Student: Which surface of the target does this nanobody cover? The target is a peptidase M60 domain-containing protein from Sphingobacteriaceae.

Target sequence: MTANNSWPKLTTYFQKNIADRNFNLGDNDLKMIMFHQLWLGFGDDFYIKLSKTTRENRPAVSTDAEKMRYFMLSACQIAQKDLSDFFRKWGFKVDESVYTAIADLNLPAPMQDLTTLRD

Starting nanobody: QLQLVESGGGLVQAGGSMRLSCAASGSVSNFIYGWHRQAPGKQRELVAAILLKRKEYDDSVKGRFTISRDNTKNTVYLQMNSLKVEDTAVYYCARLRLFVGESDYWGQGTQVTVSS

Co-folded model of the target and the binder:
């Protein structure tokens, strides 16, 4: 699937009510679109920083839930933004303690709704 | 299992150029691919990544290196220009996991040696 096919898939997914969205069950293409929006919002070293953080910190994550928690917290720290609204709109299905941990970072919300980013 | 095979490395003078290739045994179009390098005595580091139509670079290579891919050939490339002695390393192609920033699949590596 090419990049040109990504945005129609996002449009279809976001037509669901938020409660009916389940990001965790999304296919790889949908997950790549989510990543692409973070890239559009935060620039051309977002993934490089994630890779560096993981290499240096060697997080003890093995389950999907642990990996998603790690990603959500790391993404907020890299962006220096509270991305809770972005994750909720995407339908991330995680324990609410993850959102409490994000709030404890005491970061500002993004200046724009990242879920609307397209290129 | 995905197989990744790097080629194109070798010896080059400082200021020169080189293109690395990474042939994949499966599709490259909907995954994150990256080039890592490991110099002697240093940690392996991600220097370039491609995700859909976005490209990311470590600051040490920005403006000199370009990552690209050809989805019809299942191949990822690294064009390296204005090479410096400090670019000397084994270069690895890898497919990267989305959430953790680690690789699931690695190539065998190809040596790039930049001489002064």
């Amino acid at each position: 699937m090419t990049a040109n096919n990504s945005w129609p898939k996002l449009t279809t997914y976001f037509q669901k009510n938020i409660a009916d969205r389940n990001f965790n069950l999304g296919d790889n293409d949908l997950k790549m679109i989510m990543f692409h929006q973070l890239w559009l919002g935060f620039g051309d070293d977002f993934y490089i920083k994630l890779s560096k953080t993981t290499r240096e910190n060697r997080p003890a994550v093995s389950t999907d839930a642990e990996k998603m928690r790690y990603f959500m917290l790391s993404a907020c720290q890299i962006a220096q933004k509270d991305l809770s609204d972005f994750f909720r709109k995407w339908g991330f299905k995680v324990d609410e303690s993850v959102y409490t941990a994000i709030a404890d970072l005491n970061l500002p919300a993004p200046m724009q709704d990242l879920t609307t980013l397209r290129d | 299992q995905l197989q990744l095979v790097e080629s194109g490395g070798g010896l080059v003078q400082a200021g020169g150029s080189m293109r690395l290739s990474c042939a994949a045994s499966g599709s490259v179009s909907n995954f994150i691919y990256g080039w890592h390098r490991q110099a002697p005595g240093k940690q392996r580091e991600l220097v370039a990544a491609i995700l859909l139509k976005r490209k990311e670079y470590d600051d040490s290579v920005k403006g000199r290196f370009t990552i690209s891919r050809d989805n019809t050939k299942n191949t990822v490339y690294l064009q390296m220009n204005s090479l410096k002695v400090e670019d000397t390393a084994v270069y690895y192609c890898a497919r990267l996991r989305l959430f953790v920033g680690e690789s699931d699949y690695w190539g065998q590596g190809t040596q790039v040696t930049v001489s002064s």

Tutor: A largely helical face, including target Met32, Phe35, Trp39 and Tyr47. Numbering runs sequentially along each chain, not by an antibody scheme. All structures and binding outcomes here are computed predictions, not laboratory measurements.

Student: The start is the current lead. What does p.Lys53Tyr/p.Lys55Trp do in its CDR2?

Tutor: Binder Lys53 forms a salt bridge with target Asp119, while Lys55 grazes target Trp39 and Asp44. With both replaced, predicted affinity is far lower. No reliable pose emerges, and neither mutation can be blamed alone.

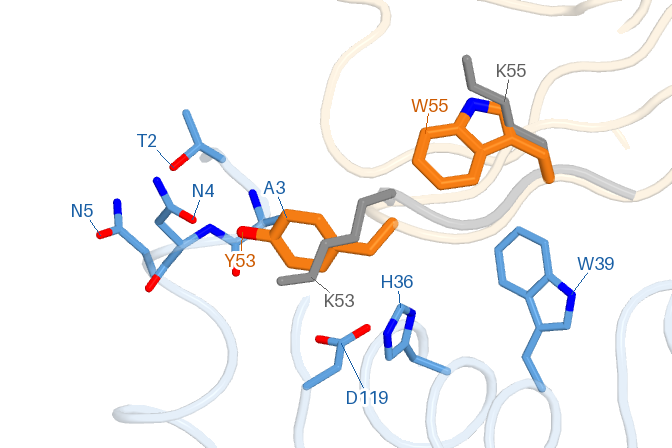
The p.Lys53Tyr/p.Lys55Trp variant on the earlier pose near target Trp39 and Asp119, with old side chains gray, new ones orange and target residues blue. Throughout, dashed lines are the polar contacts of just the one model drawn; only those that persist from model to model count as bonds in the text.

Student: And p.Phe31Leu, in CDR1?

Tutor: Phe31 rests against target Asn28. The variant is much less likely to bind, by the model. Its placement is uncertain; perhaps leucine cannot replace the ring's broad surface.

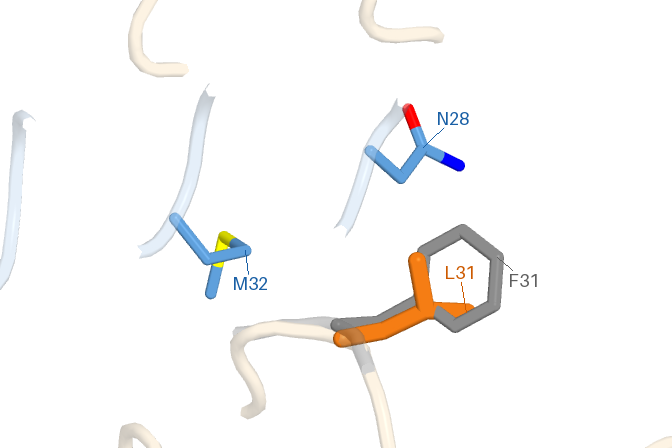
The p.Phe31Leu site beside target Asn28 and Met32.

Student: What about p.Leu96Phe, in CDR3?

Tutor: Leu96 lies against target Tyr47. Predicted affinity is about the same, so the current lead stays. Phe96 only brushes target Ser51. Binder Phe99 gains contact with target Lys67, while binder Lys53 loses its salt bridge, suggesting that bridge is dispensable.

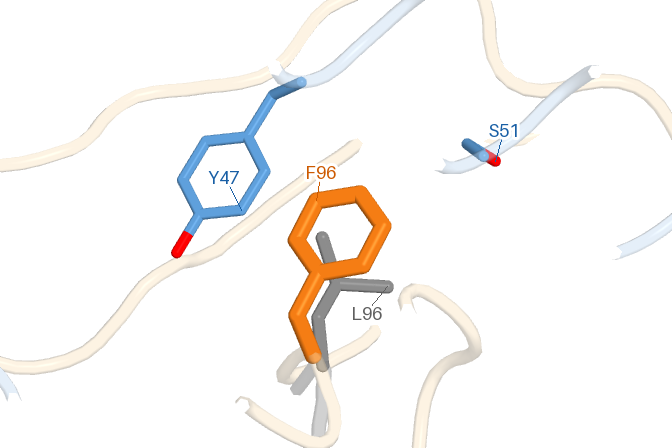
The p.Leu96Phe site with target Tyr47 and Ser51.

Student: How does p.Asn30Ile/p.Leu52Ile fare?

Tutor: In CDR1, Asn30 hydrogen-bonds to target Asp29 and has a backbone bond with Asn28; in CDR2, Leu52 touches target Met32 and His36. This is a far poorer predicted binder, with no dependable pose. Lost polar bonding may contribute, but the effects are entangled.

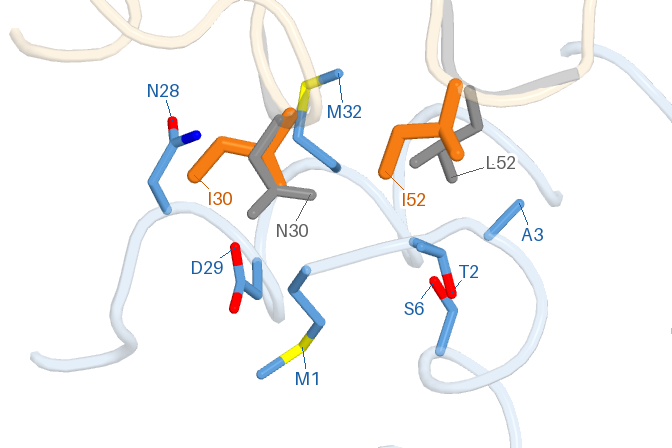
The p.Asn30Ile/p.Leu52Ile variant on the earlier pose, near target Asn28, Asp29 and Met32.

Student: And p.Leu98Thr?

Tutor: Leu98, in CDR3, nestles against target Lys31, Met32 and Phe35. Predicted affinity drops sharply. The model cannot place the variant reliably; a polar, beta-branched residue may suit this greasy patch badly.

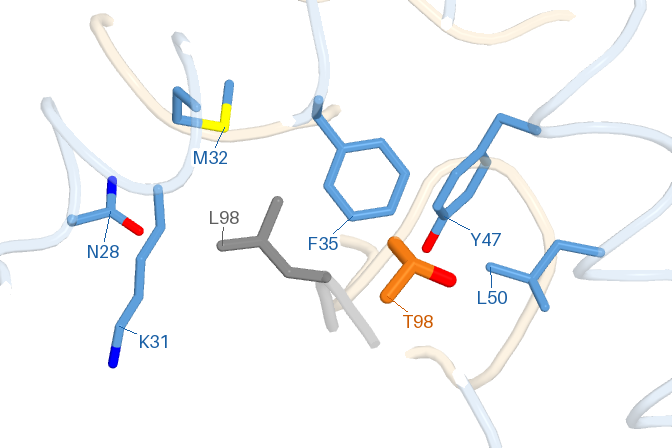
The p.Leu98Thr variant on the earlier pose, near target Lys31, Met32 and Phe35.

Student: What happens with p.Asn30Tyr?

Tutor: This replaces only the asparagine bonded to target Asn28 and Asp29. By the model, binding becomes far less likely. No convincing pose remains, which suggests a short polar side chain fits best here.

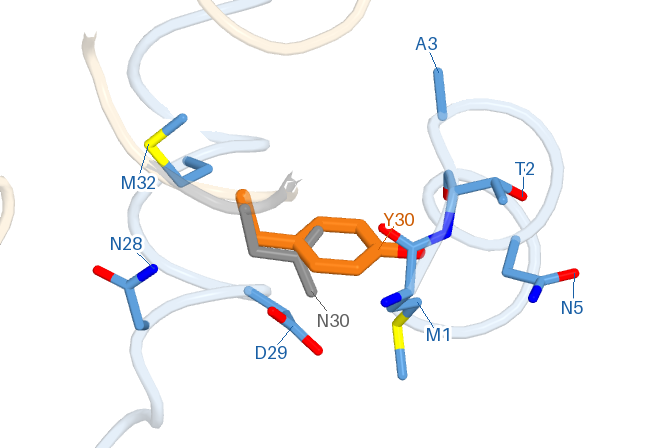
The p.Asn30Tyr variant on the earlier pose, near target Asn28 and Asp29.

Student: What does the trial of p.Tyr57His/p.Leu98Ala show?

Tutor: Tyr57, in CDR2, skims target Asp44 and Ile48, and Leu98 meets target Lys31, Met32 and Phe35. The pair gives a better predicted binder, which becomes the current lead. His57 keeps the same faint contacts, and Ala98 retains only Phe35. Binder Gln43 loses its hydrogen bond to target Arg55, and binder Lys53 its salt bridge. These contacts do not explain the gain, and neither mutation earns sole credit.

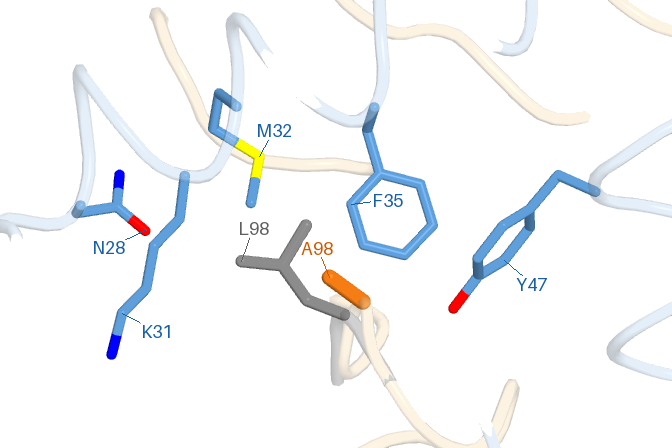
The p.Leu98Ala site with target Lys31, Met32 and Phe35.

Student: From there, what about p.Ala98Trp/p.Gly101Trp?

Tutor: Ala98 touches target Phe35, and Gly101, also in CDR3, has a backbone hydrogen bond with target Ser51. Predicted affinity hardly moves, so neither is kept. Trp98 reaches target Phe23, Lys31, Met34, Met68 and Phe71, while Trp101 meets target residues including Thr54, Lys67 and Tyr70. There is apparently room for bulk, though losing binder Arg97's backbone bond to target Tyr47 may offset the extra packing.

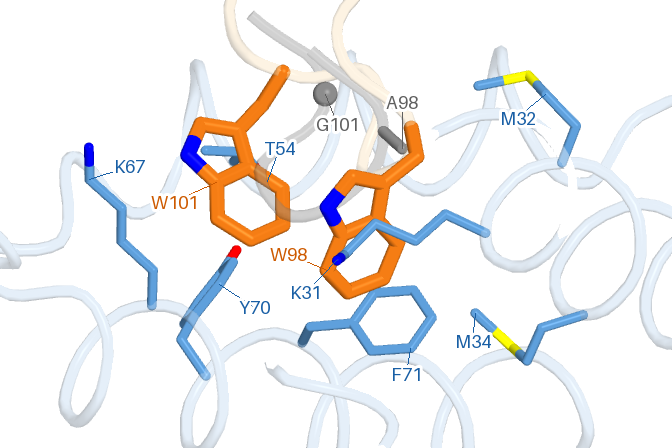
The p.Ala98Trp/p.Gly101Trp sites among target Lys31, Met34, Thr54, Tyr70 and Phe71.

Student: And p.Gly101Asp?

Tutor: Again the glycine bonded to target Ser51 goes. This variant is much less likely to bind, by the model. Asp101 instead forms a salt bridge with target Lys31, in an altered pose. Since tryptophan is tolerated in the paired trial, charge seems a likelier problem than size.

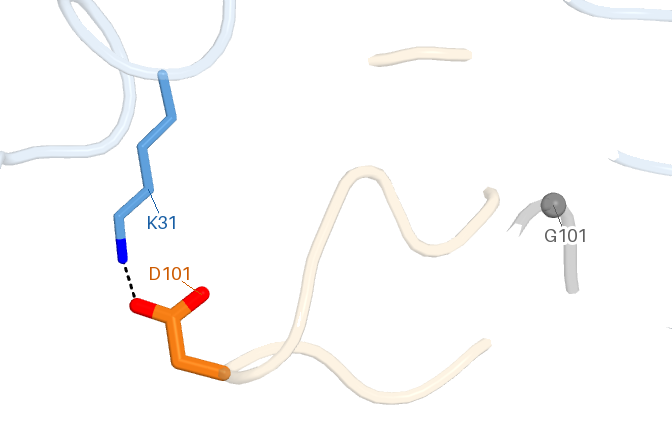
The p.Gly101Asp site near target Lys31, with the old binder laid onto the new pose.

Student: How about p.Asn30Gln/p.Phe99Tyr?

Tutor: Asn30 bonds to target Asn28 and Asp29, while CDR3's Phe99 sits among target Phe23, Lys31, Met34 and Phe71. Predicted affinity is lower. Gln30 keeps the backbone bond and touches target Asn4 but loses the Asp29 bond; Tyr99 meets target Phe35, Met68 and Phe71. Either that lost bond or a hydroxyl in nonpolar surroundings could be responsible.

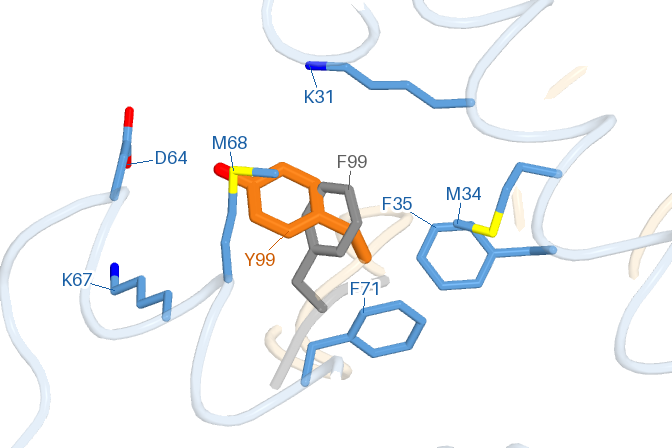
The p.Phe99Tyr site with target Phe35, Met68 and Phe71.

Student: What does p.Arg54Ala do?

Tutor: Arg54, in CDR2, lies along target His36 and Trp39. The result is a much poorer predicted binder. The pose shifts, putting Ala54 against target Asp44 and Asp45, with a backbone bond to Asp44. Alanine probably lacks the reach to hold the original arrangement.

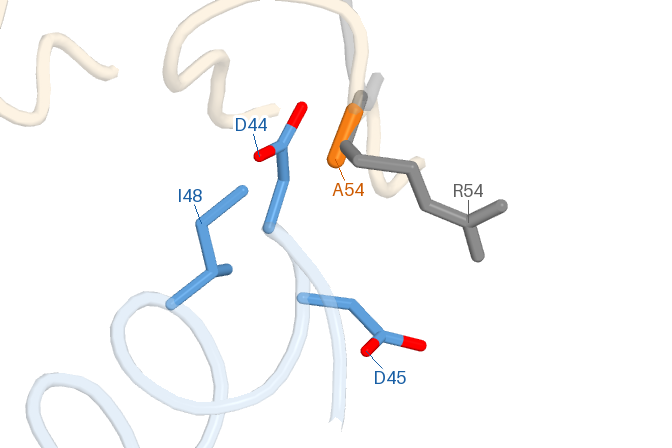
The p.Arg54Ala site near target Asp44 and Asp45, with the old binder laid onto the new pose.

Student: And p.Leu52Phe?

Tutor: In the current lead, Leu52 contacts target Ala3 and His36. Predicted affinity is higher, and the mutation is carried forward. Phe52 keeps both partners and adds target Met32, while binder Ile32 gains target Trp39. The larger ring plausibly covers this helix more fully.

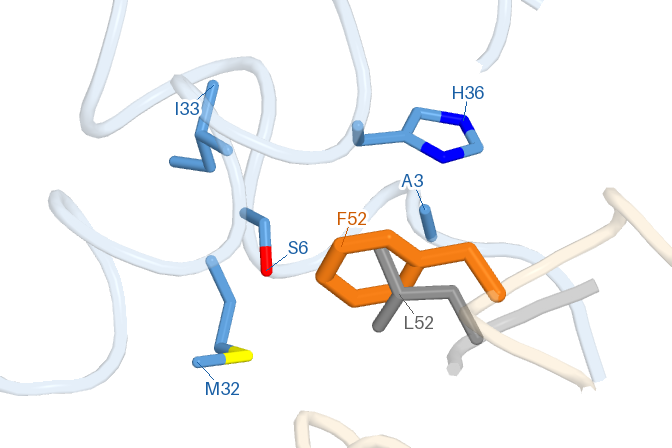
The p.Leu52Phe site with target Ala3, Met32 and His36.

Student: What comes of p.Arg97Glu?

Tutor: Arg97, in CDR3, has a backbone hydrogen bond with target Tyr47. The variant is more likely to bind, by the model, and becomes the current lead. Glu97 keeps that bond and forms a salt bridge with target Lys67. Arginine sits near that lysine in the starting design, so the reversal probably turns repulsion into attraction.

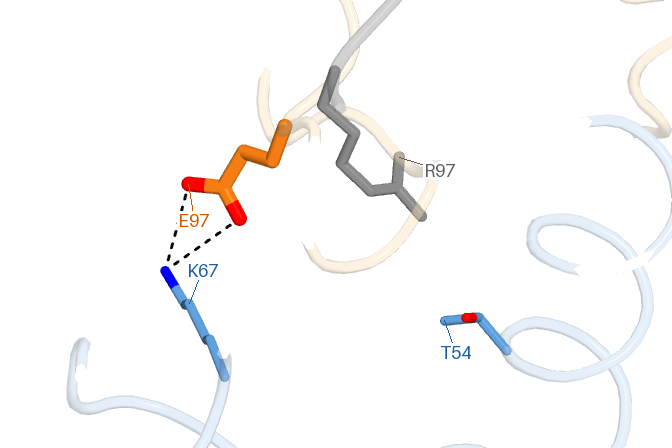
The p.Arg97Glu site with target Thr54 and Lys67.

Student: What about p.Leu51Ile/p.Glu56Leu, both in CDR2?

Tutor: Leu51 contacts target Met32, Phe35, His36 and Trp39. Glu56 hydrogen-bonds to target Trp39 and the backbone of Phe46, Tyr47 and Ile48. Predicted affinity falls steeply. Ile51 retains only Phe35 and Trp39, and Leu56 touches target Trp39, Asp44 and Ile48 without those bonds. Losing the carboxylate's network is a likely cause, though this trial does not isolate it.

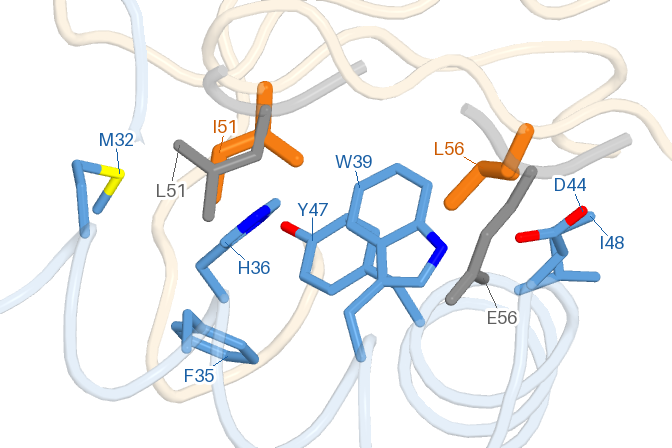
The p.Leu51Ile/p.Glu56Leu sites with target Phe35, Trp39, Tyr47 and Ile48.

Student: And p.Phe99Thr?

Tutor: Phe99 now lies among target Phe23, Phe35, Lys67, Met68 and Phe71. Threonine makes a poorer predicted binder. It reaches only Lys67 and Phe71, presumably leaving the aromatic pocket underfilled.

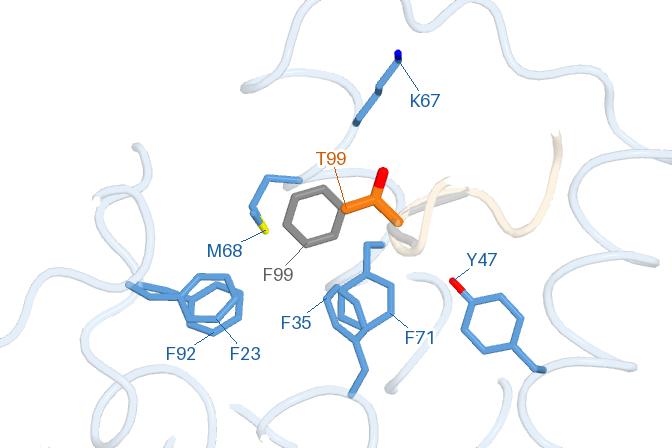
The p.Phe99Thr site among target Phe23, Phe35, Lys67 and Phe71.

Student: How does p.Ala98Pro compare?

Tutor: Ala98 touches target Phe35 and now has a backbone bond with Tyr47. Predicted affinity is essentially unchanged, so alanine stays. Proline keeps both contacts and adds target Met32, but binder Glu97 loses its salt bridge; the effects may cancel.

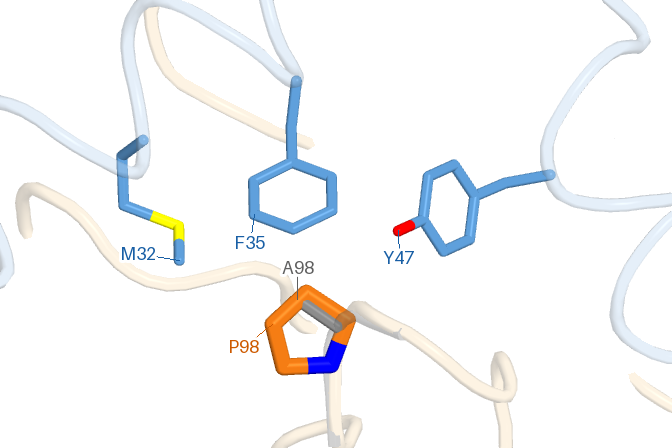
The p.Ala98Pro site with target Met32, Phe35 and Tyr47.

Student: And p.Arg54Leu?

Tutor: Arg54 spans target His36, Trp39 and Leu40. By the model, the variant is far less likely to bind. It has no trustworthy pose. Taken with alanine, this suggests the position needs arginine's length or charged, flat tip.

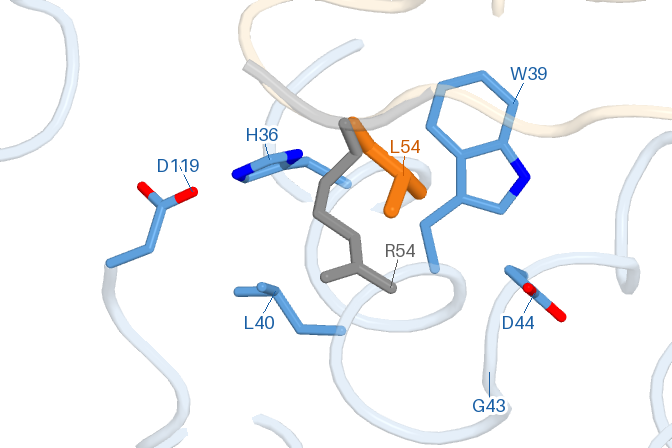
The p.Arg54Leu variant on the earlier pose, near target His36, Trp39 and Leu40.

Student: Which design ranks highest overall?

Tutor: The one carrying p.Leu52Phe/p.Tyr57His/p.Arg97Glu/p.Leu98Ala. It is a far better predicted binder than the start, with a confidently modelled interface.

Its sequence: QLQLVESGGGLVQAGGSMRLSCAASGSVSNFIYGWHRQAPGKQRELVAAILFKRKEHDDSVKGRFTISRDNTKNTVYLQMNSLKVEDTAVYYCARLEAFVGESDYWGQGTQVTVSS

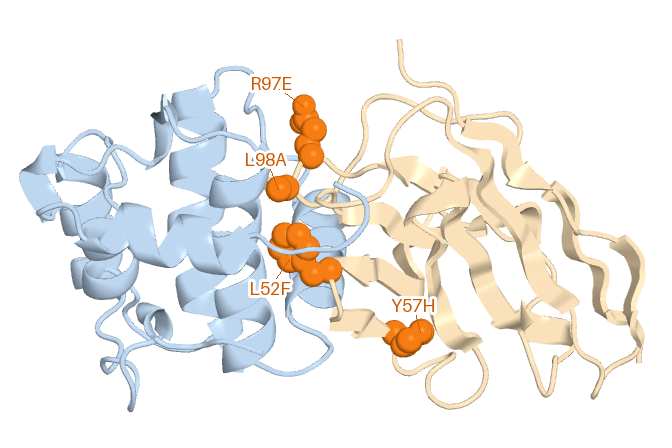
The whole final complex, with the target pale blue, the binder pale orange and side chains that differ from the start as orange spheres.

Student: So what does this target want from a binder?

Tutor: The predictions favor nonpolar packing held in place by specific polar contacts. In CDR2, that means Leu51 and aromatic Phe52 over target Met32 and His36, Arg54 along target Trp39, and Glu56 bonded to the target backbone around Tyr47. In CDR3, they favor acidic Glu97 beside target Lys67 and Phe99 among the target's phenylalanines. In CDR1, they favor keeping Asn30 and Phe31 by target Asn28.

Binder position 98 accommodates nonpolar residues of varied size, with alanine sufficient. The predictions argue against threonine at binder positions 98 or 99, aspartate at 101, leucine at 31, and alanine or leucine at 54. Extra contact alone does not guarantee higher predicted affinity.